Designing a Minibinder for a Tryptophan Synthase Beta Chain-like PALP Domain

How can a small protein cover a surface that mixes exposed backbone, oily side chains and charges? Burying nonpolar groups helps only if their shapes fit, and polar groups that give up water need new partners. This site, made of helices, strands and loops, belongs to a tryptophan synthase beta chain-like PALP domain-containing protein from Bacteria candidate phyla. The binder is a 77-residue miniprotein. All structures here are computed, so read every effect on binding as a prediction rather than a measurement.

Target sequence: MGIEADLIYAGSAGGTQAGLILGSKALGMKLQSVGVSPIYWEDKIDRIQQAANSAAELLKLDIQIDGNEINNTDAYIGQAYGVLTPECIQALKIVAQMEGVFLDPVYTSKAFAGLIDHIRKGQISSDQTVIFLHTGGTPALFAYNQELTDVSI

Starting binder: MPRKKKKIKIFIFGPFLKDNPELLEKARKLLNRAIALYESGGDPEEIQEALDDYNEVIKNSSGAKLIEIDPEEIKEQ

Backbone model:
Amino acid sequence: MGIEADLIYAGSAGGTQAGLILGSKALGMKLQSVGVSPIYWEDKIDRIQQAANSAAELLKLDIQIDGNEINNTDAYIGQAYGVLTPECIQALKIVAQMEGVFLDPVYTSKAFAGLIDHIRKGQISSDQTVIFLHTGGTPALFAYNQELTDVSI
Amino acid sequence: MPRKKKKIKIFIFGPFLKDNPELLEKARKLLNRAIALYESGGDPEEIQEALDDYNEVIKNSSGAKLIEIDPEEIKEQ
Repeated sequence: MGIEADLIYAGSAGGTQAGLILGSKALGMKLQSVGVSPIYWEDKIDRIQQAANSAAELLKLDIQIDGNEINNTDAYIGQAYGVLTPECIQALKIVAQMEGVFLDPVYTSKAFAGLIDHIRKGQISSDQTVIFLHTGGTPALFAYNQELTDVSI
Repeated sequence: MPRKKKKIKIFIFGPFLKDNPELLEKARKLLNRAIALYESGGDPEEIQEALDDYNEVIKNSSGAKLIEIDPEEIKEQ
């Protein structure tokens, strides 16, 4: 059984999003990544671009990632790095209602808060499917995607 | 024209505690304590200590779970 997802949200200011962007492009997927950075980083778009293009070169892929392809926001950091926000508390409460889903309190909760805010603002339509990736969930995503795309039944 | 409720599907890849009801209950208690402290205006260091305990419990899982969010239910902030 395959999952057709439109967006992937991840708490990232660096390599995680670079890998997602490159992987999506290399596999011809329409999946667009949205990075929600947990920290201010002056040159984060350049860093993500460089990481993605360096990985592409290492893997001998004929792919160039342009900075305008990178959707990353630092709007959900709040007062400071590592400090809770009302929005991340709401995110923690929402997912706790969804039995067994536990976000990390200052990184993935802020990333999910960004996702919630984008839903609230109408930037994600009800006909779109979203993947939310926890930091450290990248290996599981690839293994899980393999199982989903291996639909022999 | 009738209005249909529409929900956004979100597949979460991340920290699902493996089949351990004791850890699930511990995670819920720790999270609820931290939220209660935050919402009552508690000491930031005490809130962080509760969150650190919670974070230690939840770090050991991976997997995928589907949730659905109704945009109308999250409008209140």

Each step makes one substitution in the binder and compares the result with the parent, the best design so far. The starting binder is the first parent.

Step 1. Problem: What does P15→E do in the loop after the binder's first strand? Solution: Predicted affinity holds about level, and the parent stays. Proline rests against target H134. Glutamate hydrogen bonds to that residue through the backbone and touches target T135, while binder I12 also reaches H134. The new bonding may be offset by the loss of proline's rigidity.

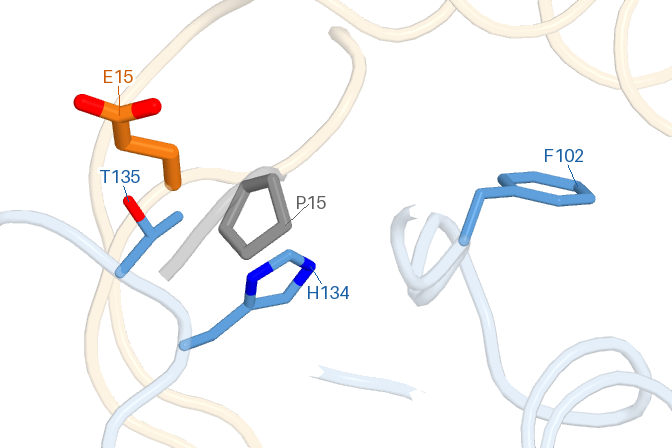
P15→E near target F102, H134 and T135, with the old side chain gray, the new one orange and target residues blue. Each close-up shows one of several predicted models, with close polar atoms joined by dashes; the discussion ignores those that don't recur across predictions.

Step 2. Problem: How does Q77→Y fare at the binder's C-terminus? Solution: Computed binding hardly moves, so Q77 remains. Glutamine hydrogen bonds to target Q90, whereas tyrosine lies against target Q90 and R120. A polar bond and a ring contact seem to be worth about the same here.

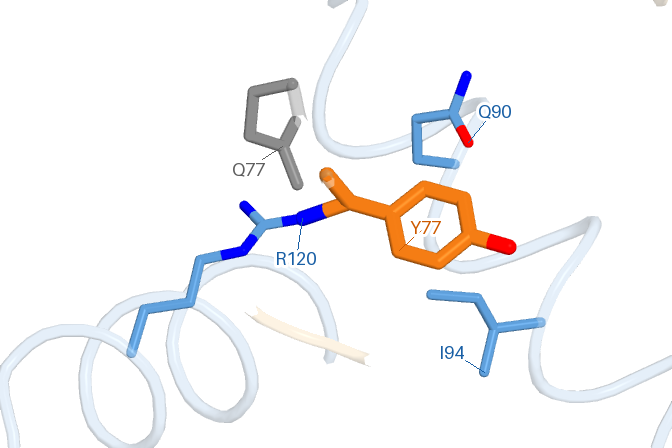
Q77→Y with target Q90, I94 and R120.

Step 3. Problem: What follows from P15→F, an aromatic ring in the loop after the first strand? Solution: The calculation shows no real preference, and proline stays. Phenylalanine only grazes target H134, which proline rests against, and binder I69 gains contact with target M98. With glutamate also neutral, this position appears tolerant.

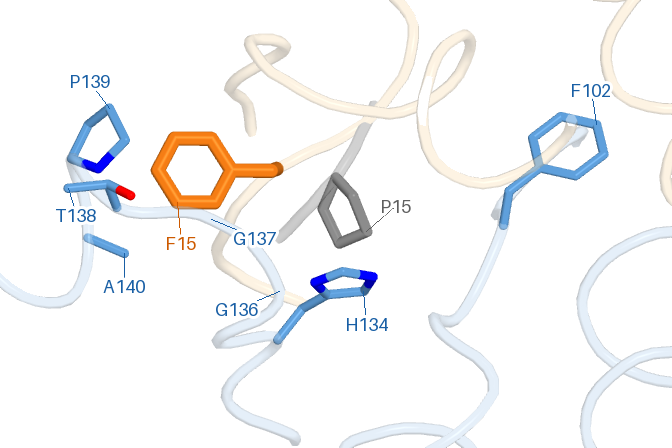
P15→F with target F102, H134 and the stretch from G136 to A140.

Step 4. Problem: What is the effect of K6→H, in the loop before the first strand? Solution: Predicted affinity is essentially unchanged, and lysine is kept. Its contact with target S126 fades to a light touch with histidine. Binder F13 also loses target L141 and Y144, and binder A64 loses Y144, which suggests that these contacts contribute little.

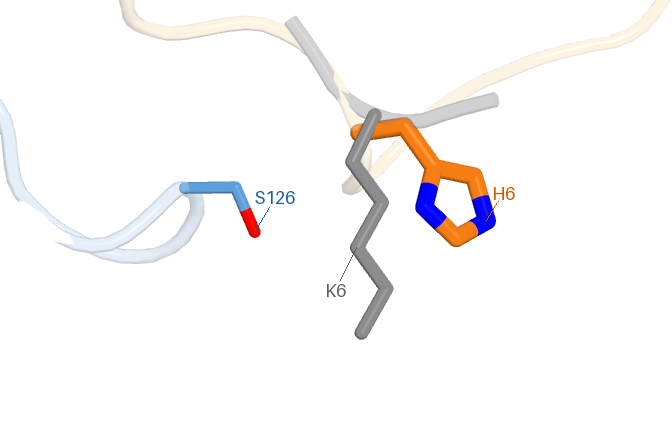
K6→H beside target S126.

Step 5. Problem: Next door, what does removing a charge with K7→N do? Solution: Computed binding stays about the same, as does the parent. Both side chains merely brush target S126, so there is probably little to gain or lose. Elsewhere, binder I58 meets target D104, while binder F13 and A64 lose target L141 and Y144, respectively.

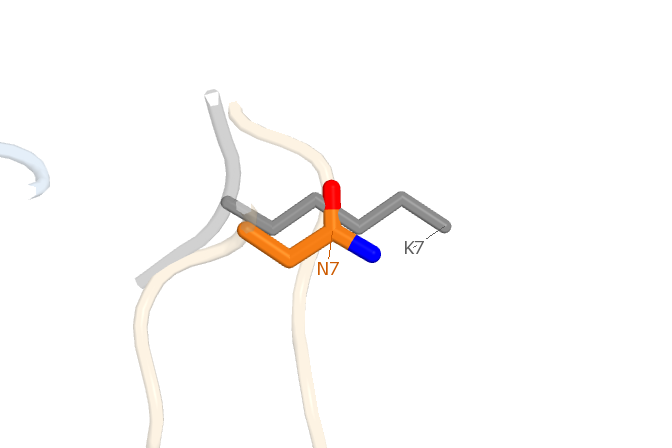
K7→N, with no target residue close enough to be drawn.

Step 6. Problem: How does F11→W, a larger ring in the first strand, compare? Solution: It is neither favored nor disfavored by the calculation, and F11 remains. Tryptophan keeps the side-chain contact with target I3 and exchanges target T129 for I131. The backbone hydrogen bonds to target V130 and F132 survive, as does the strand pairing they create. Binder K65 gains a salt bridge with target E99, among other shifts, without a net benefit.

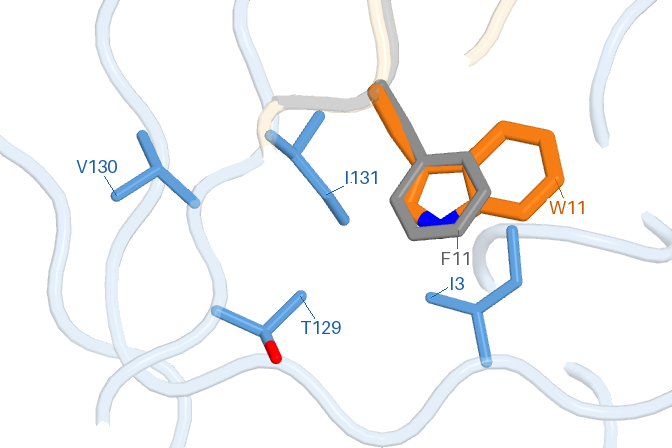
F11→W with target I3, T129, V130 and I131.

Step 7. Problem: What happens with I12→F, one position along the same strand? Solution: Predicted affinity rises sharply, and this design becomes the parent. Isoleucine touches target V101, F112 and F132. Phenylalanine keeps V101 and F132 but reaches L103 in place of F112. The broad, nonpolar ring probably fills this hydrophobic pocket more completely. The gain comes even though binder K6 loses target S126 and binder I10 loses target F112.

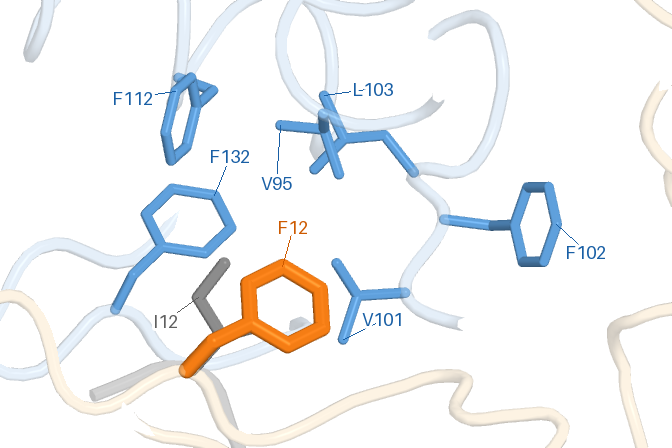
I12→F among target V95, V101, F102, L103, F112 and F132.

Step 8. Problem: What does G63→V do in the binder's second strand? Solution: Computed binding goes down steeply, so glycine stays. Neither residue has a lasting contact with the target, and binder K6 and I58 actually gain contacts, with target S126 and D104. The contacts do not explain the drop. Branched valine may not suit a backbone shape or tight space that glycine allows.

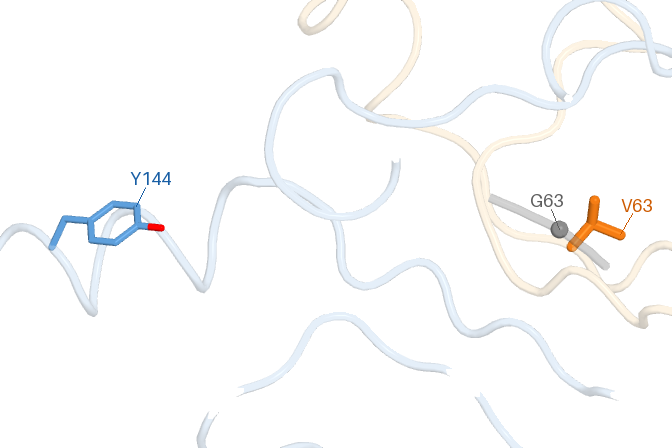
G63→V near target Y144.

Step 9. Problem: In the adjoining loop, how does S62→T fare? Solution: Predicted affinity is much as before, and the parent is unchanged. Neither serine nor threonine engages the target consistently. Keeping the hydroxyl and adding a methyl group appears to disturb little.

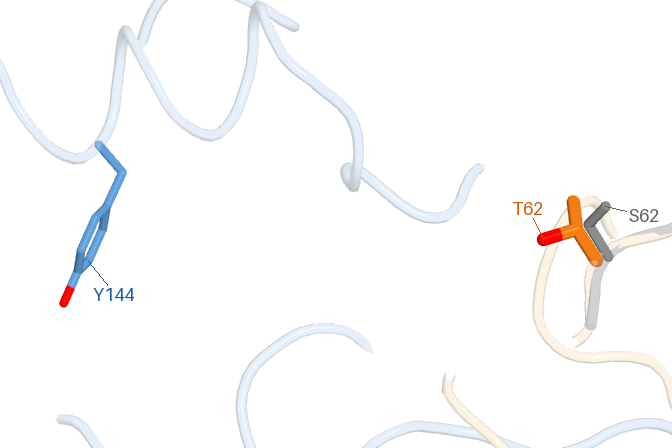
S62→T near target Y144.

Step 10. Problem: What comes of E39→S in the binder's first helix? Solution: The substitution is disfavored by the calculation and is dropped. Glutamate forms a salt bridge with target K93. Serine, short and uncharged, makes no persistent target contact, so the missing charge pair is the likely cost.

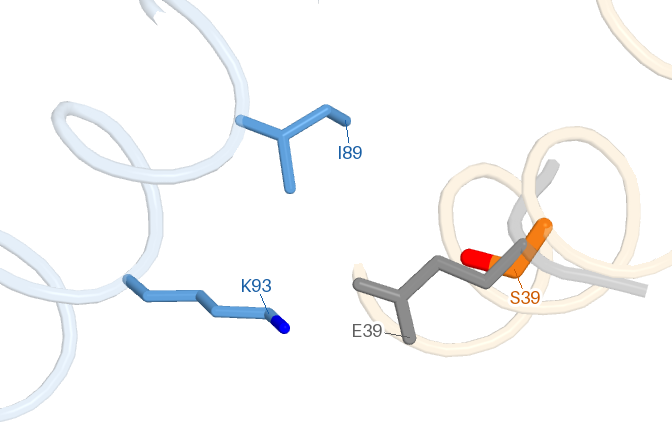
E39→S with target I89 and K93.

Step 11. Problem: What does exchanging one positive residue for another, K65→R, do in the second strand? Solution: Computed binding shows no clear change, and lysine remains. Both residues form a salt bridge with target E99 and lie against target V101. Either seems able to supply a positive tip on a partly nonpolar stem.

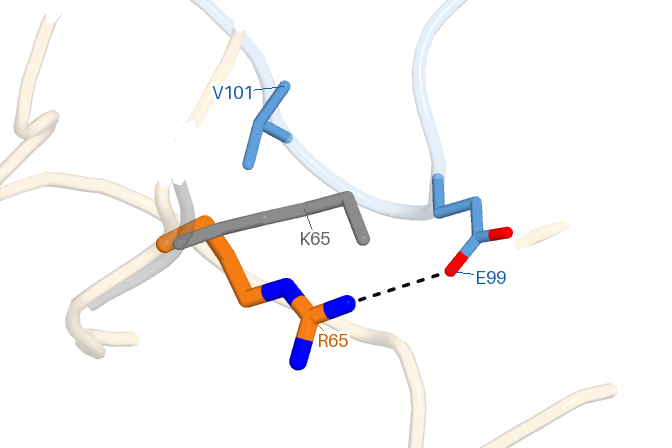
K65→R with target E99 and V101.

Step 12. Problem: How does I35→F, an aromatic ring on the first helix, turn out? Solution: Predicted affinity falls, and isoleucine is kept. Phenylalanine retains the contacts with target I89 and K93 and adds L92, while binder K65 loses its close packing against target E99. An extra contact need not mean a better fit, and the ring may be too bulky between these helices.

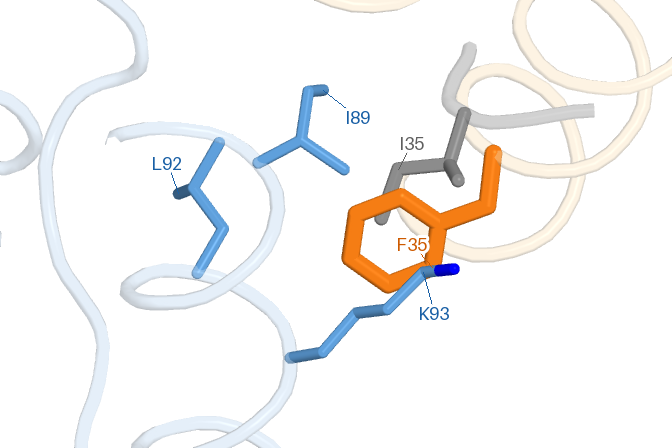
I35→F against target I89, L92 and K93.

Step 13. Problem: What results from trimming the start of the first strand with I8→V? Solution: Computed binding goes up, and the new parent carries I12→F + I8→V. Isoleucine touches target I119, I124 and S126, and valine keeps only I119. Elsewhere, binder I10 regains target F112, binder K65 hydrogen bonds to the backbone of target E99, and the backbone of binder K75 bonds to target Q90. The backbone of binder I74 loses its bond to target R120. The smaller side chain may let the binder settle more comfortably overall.

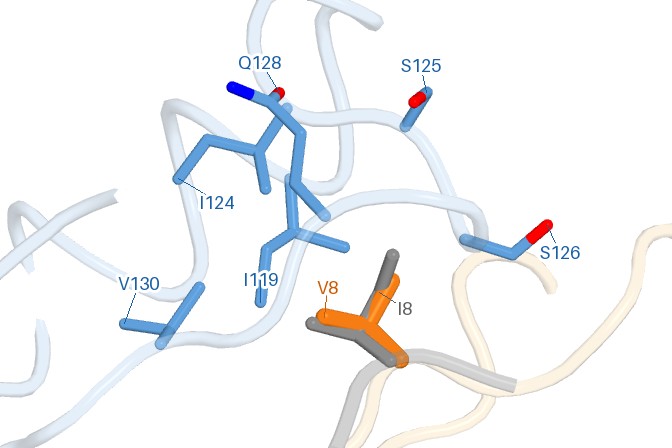
I8→V with target I119, I124, S125, S126, Q128 and V130.

Step 14. Problem: What does K75→Y do in the binder's C-terminal loop? Solution: It is strongly disfavored by the calculation, so the parent stands. The backbone hydrogen bond to target Q90 disappears, and tyrosine only skims target R120. Binder I69 and E76 lose target I119 and R120, respectively, and binder K65 loses its bond to the backbone of target E99. The spread of losses suggests that the tail is displaced.

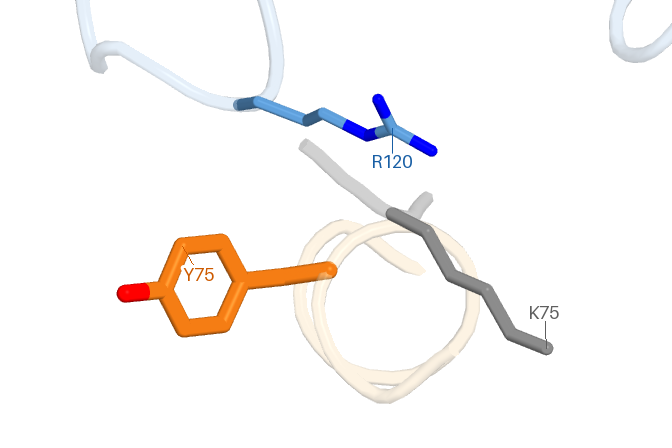
K75→Y near target R120, with the old binder laid onto the new pose.

Step 15. Problem: In the same loop, what is the effect of the isomer swap I74→L? Solution: Predicted affinity falls, and I74 stays. Both residues touch target I116, I119 and R120, and leucine adds a backbone hydrogen bond to R120. However, binder F13 loses target L133, binder I67 loses target F112, and binder K65 loses its bond to the backbone of target E99. Moving the branch point may shift how the whole binder sits.

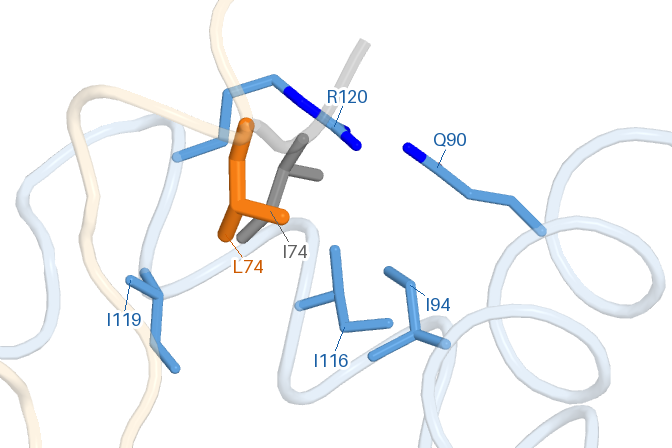
I74→L with target Q90, I94, I116, I119 and R120.

Step 16. Problem: How does N55→M fare in the binder's second helix? Solution: Computed binding goes down by a large margin, and asparagine is retained. Both side chains lie against target P105, and binder L24 gains contact with target F102, so the contacts leave the loss unexplained. A short polar residue may suit the surroundings of target D104 better than a long nonpolar one.

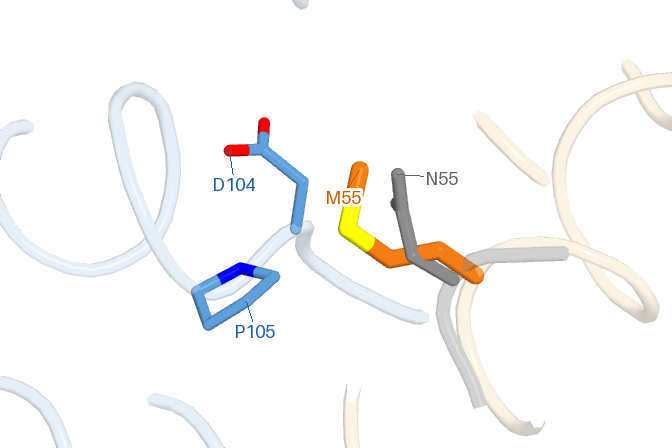
N55→M beside target D104 and P105.

Step 17. Problem: What happens with K75→R, which keeps the positive charge in the tail? Solution: The calculation disfavors it, and lysine stays. As with tyrosine, the backbone bond to target Q90 gives way to a faint touch on target R120. Binder K65 loses its bond to the backbone of target E99, binder I69 loses target I119, and binder Q77 loses target P86. Charge alone seems insufficient, and both bulkier end groups may unsettle the tail.

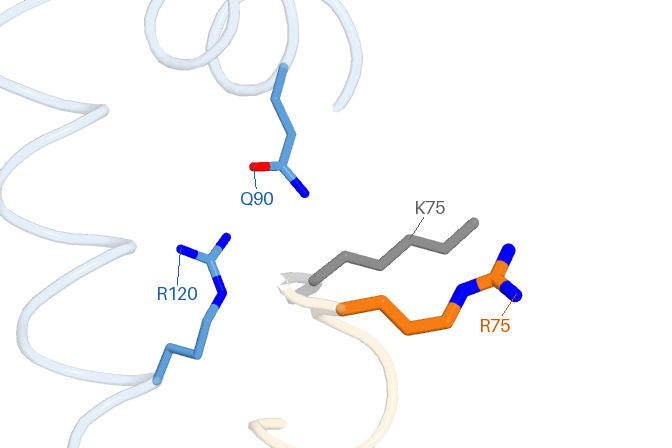
K75→R with target Q90 and R120.

Step 18. Problem: What does Y38→K do on the first helix? Solution: Predicted affinity falls sharply, so tyrosine remains. Its ring spans target L84 and I89, whereas lysine reaches only L84. Binder I69 and Q77 also lose target I119 and P86, respectively. A thin, charged side chain is probably a poor cover for this oily patch.

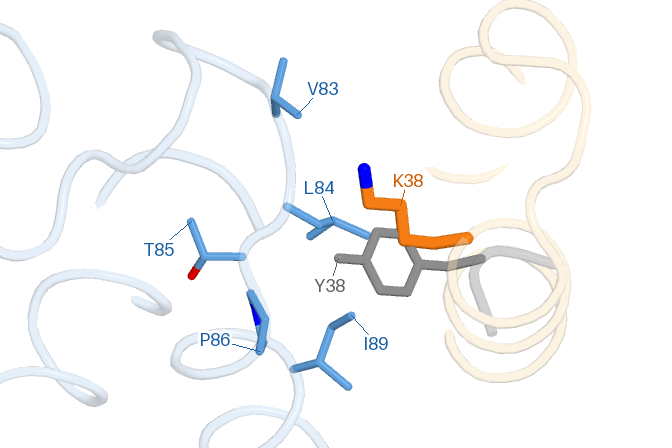
Y38→K with target V83, L84, T85, P86 and I89.

Step 19. Problem: What does adding a hydroxyl with F12→Y do in the first strand? Solution: Computed binding goes down markedly, and phenylalanine is kept. Tyrosine still touches target V101 and F132 and hydrogen bonds to the backbone of target F102, but it loses L103. Binder I10, F13 and R28 lose target F112, L133 and F102, respectively, though binder L24 gains F102. The new bond apparently cannot repay the cost of fitting a polar group into this pocket.

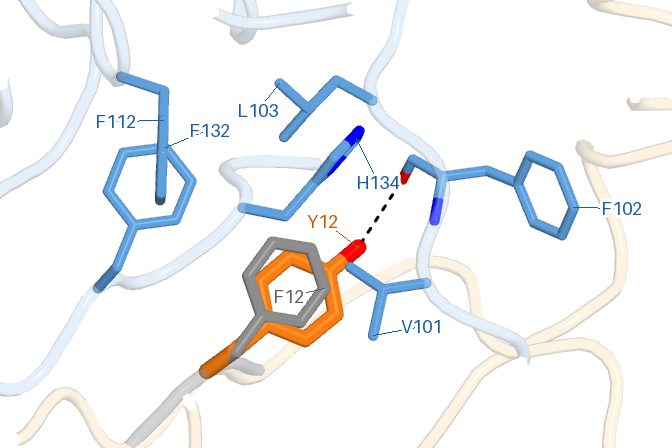
F12→Y among target V101, F102, L103, F112, F132 and H134.

The best design overall is the parent from step 13, carrying I12→F + I8→V. Its predicted affinity is far higher than that of the starting binder, and its interface is modeled with confidence.

Final binder: MPRKKKKVKIFFFGPFLKDNPELLEKARKLLNRAIALYESGGDPEEIQEALDDYNEVIKNSSGAKLIEIDPEEIKEQ

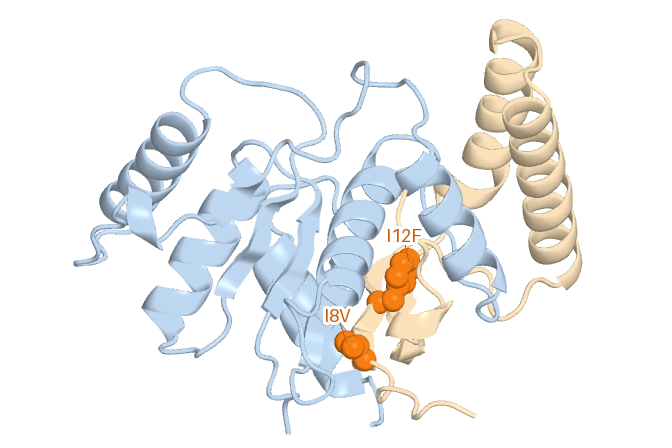
The whole final complex, with the target pale blue, the binder pale orange and the side chains that differ from the start shown as orange spheres.

What does this target want? In the models, the binder's first strand carries the center of the interface, pairing through the backbone with target V130, F132 and H134. The predictions favor phenylalanine at binder position 12, against target V101, L103 and F132, over both isoleucine and tyrosine. At position 8, beside target I119, they favor the smaller valine over isoleucine.

On the binder's helices, the predictions favor isoleucine at 35, tyrosine at 38 over target L84 and I89, glutamate at 39 opposite target K93, and asparagine at 55. In the second strand they favor glycine at 63, while lysine or arginine serves at 65, opposite target E99. In the tail they favor isoleucine at 74 and lysine at 75. Binder positions 6, 7, 11, 15, 62 and 77 tolerate the substitutions tried.

The calculations argue against a hydroxyl on the ring at 12, a charge in place of the ring at 38, loss of the acid at 39, leucine at 74, and the bulkier residues tried at 35, 55, 63 and 75. They favor a close fit across the whole interface, which an added contact or hydrogen bond does not guarantee.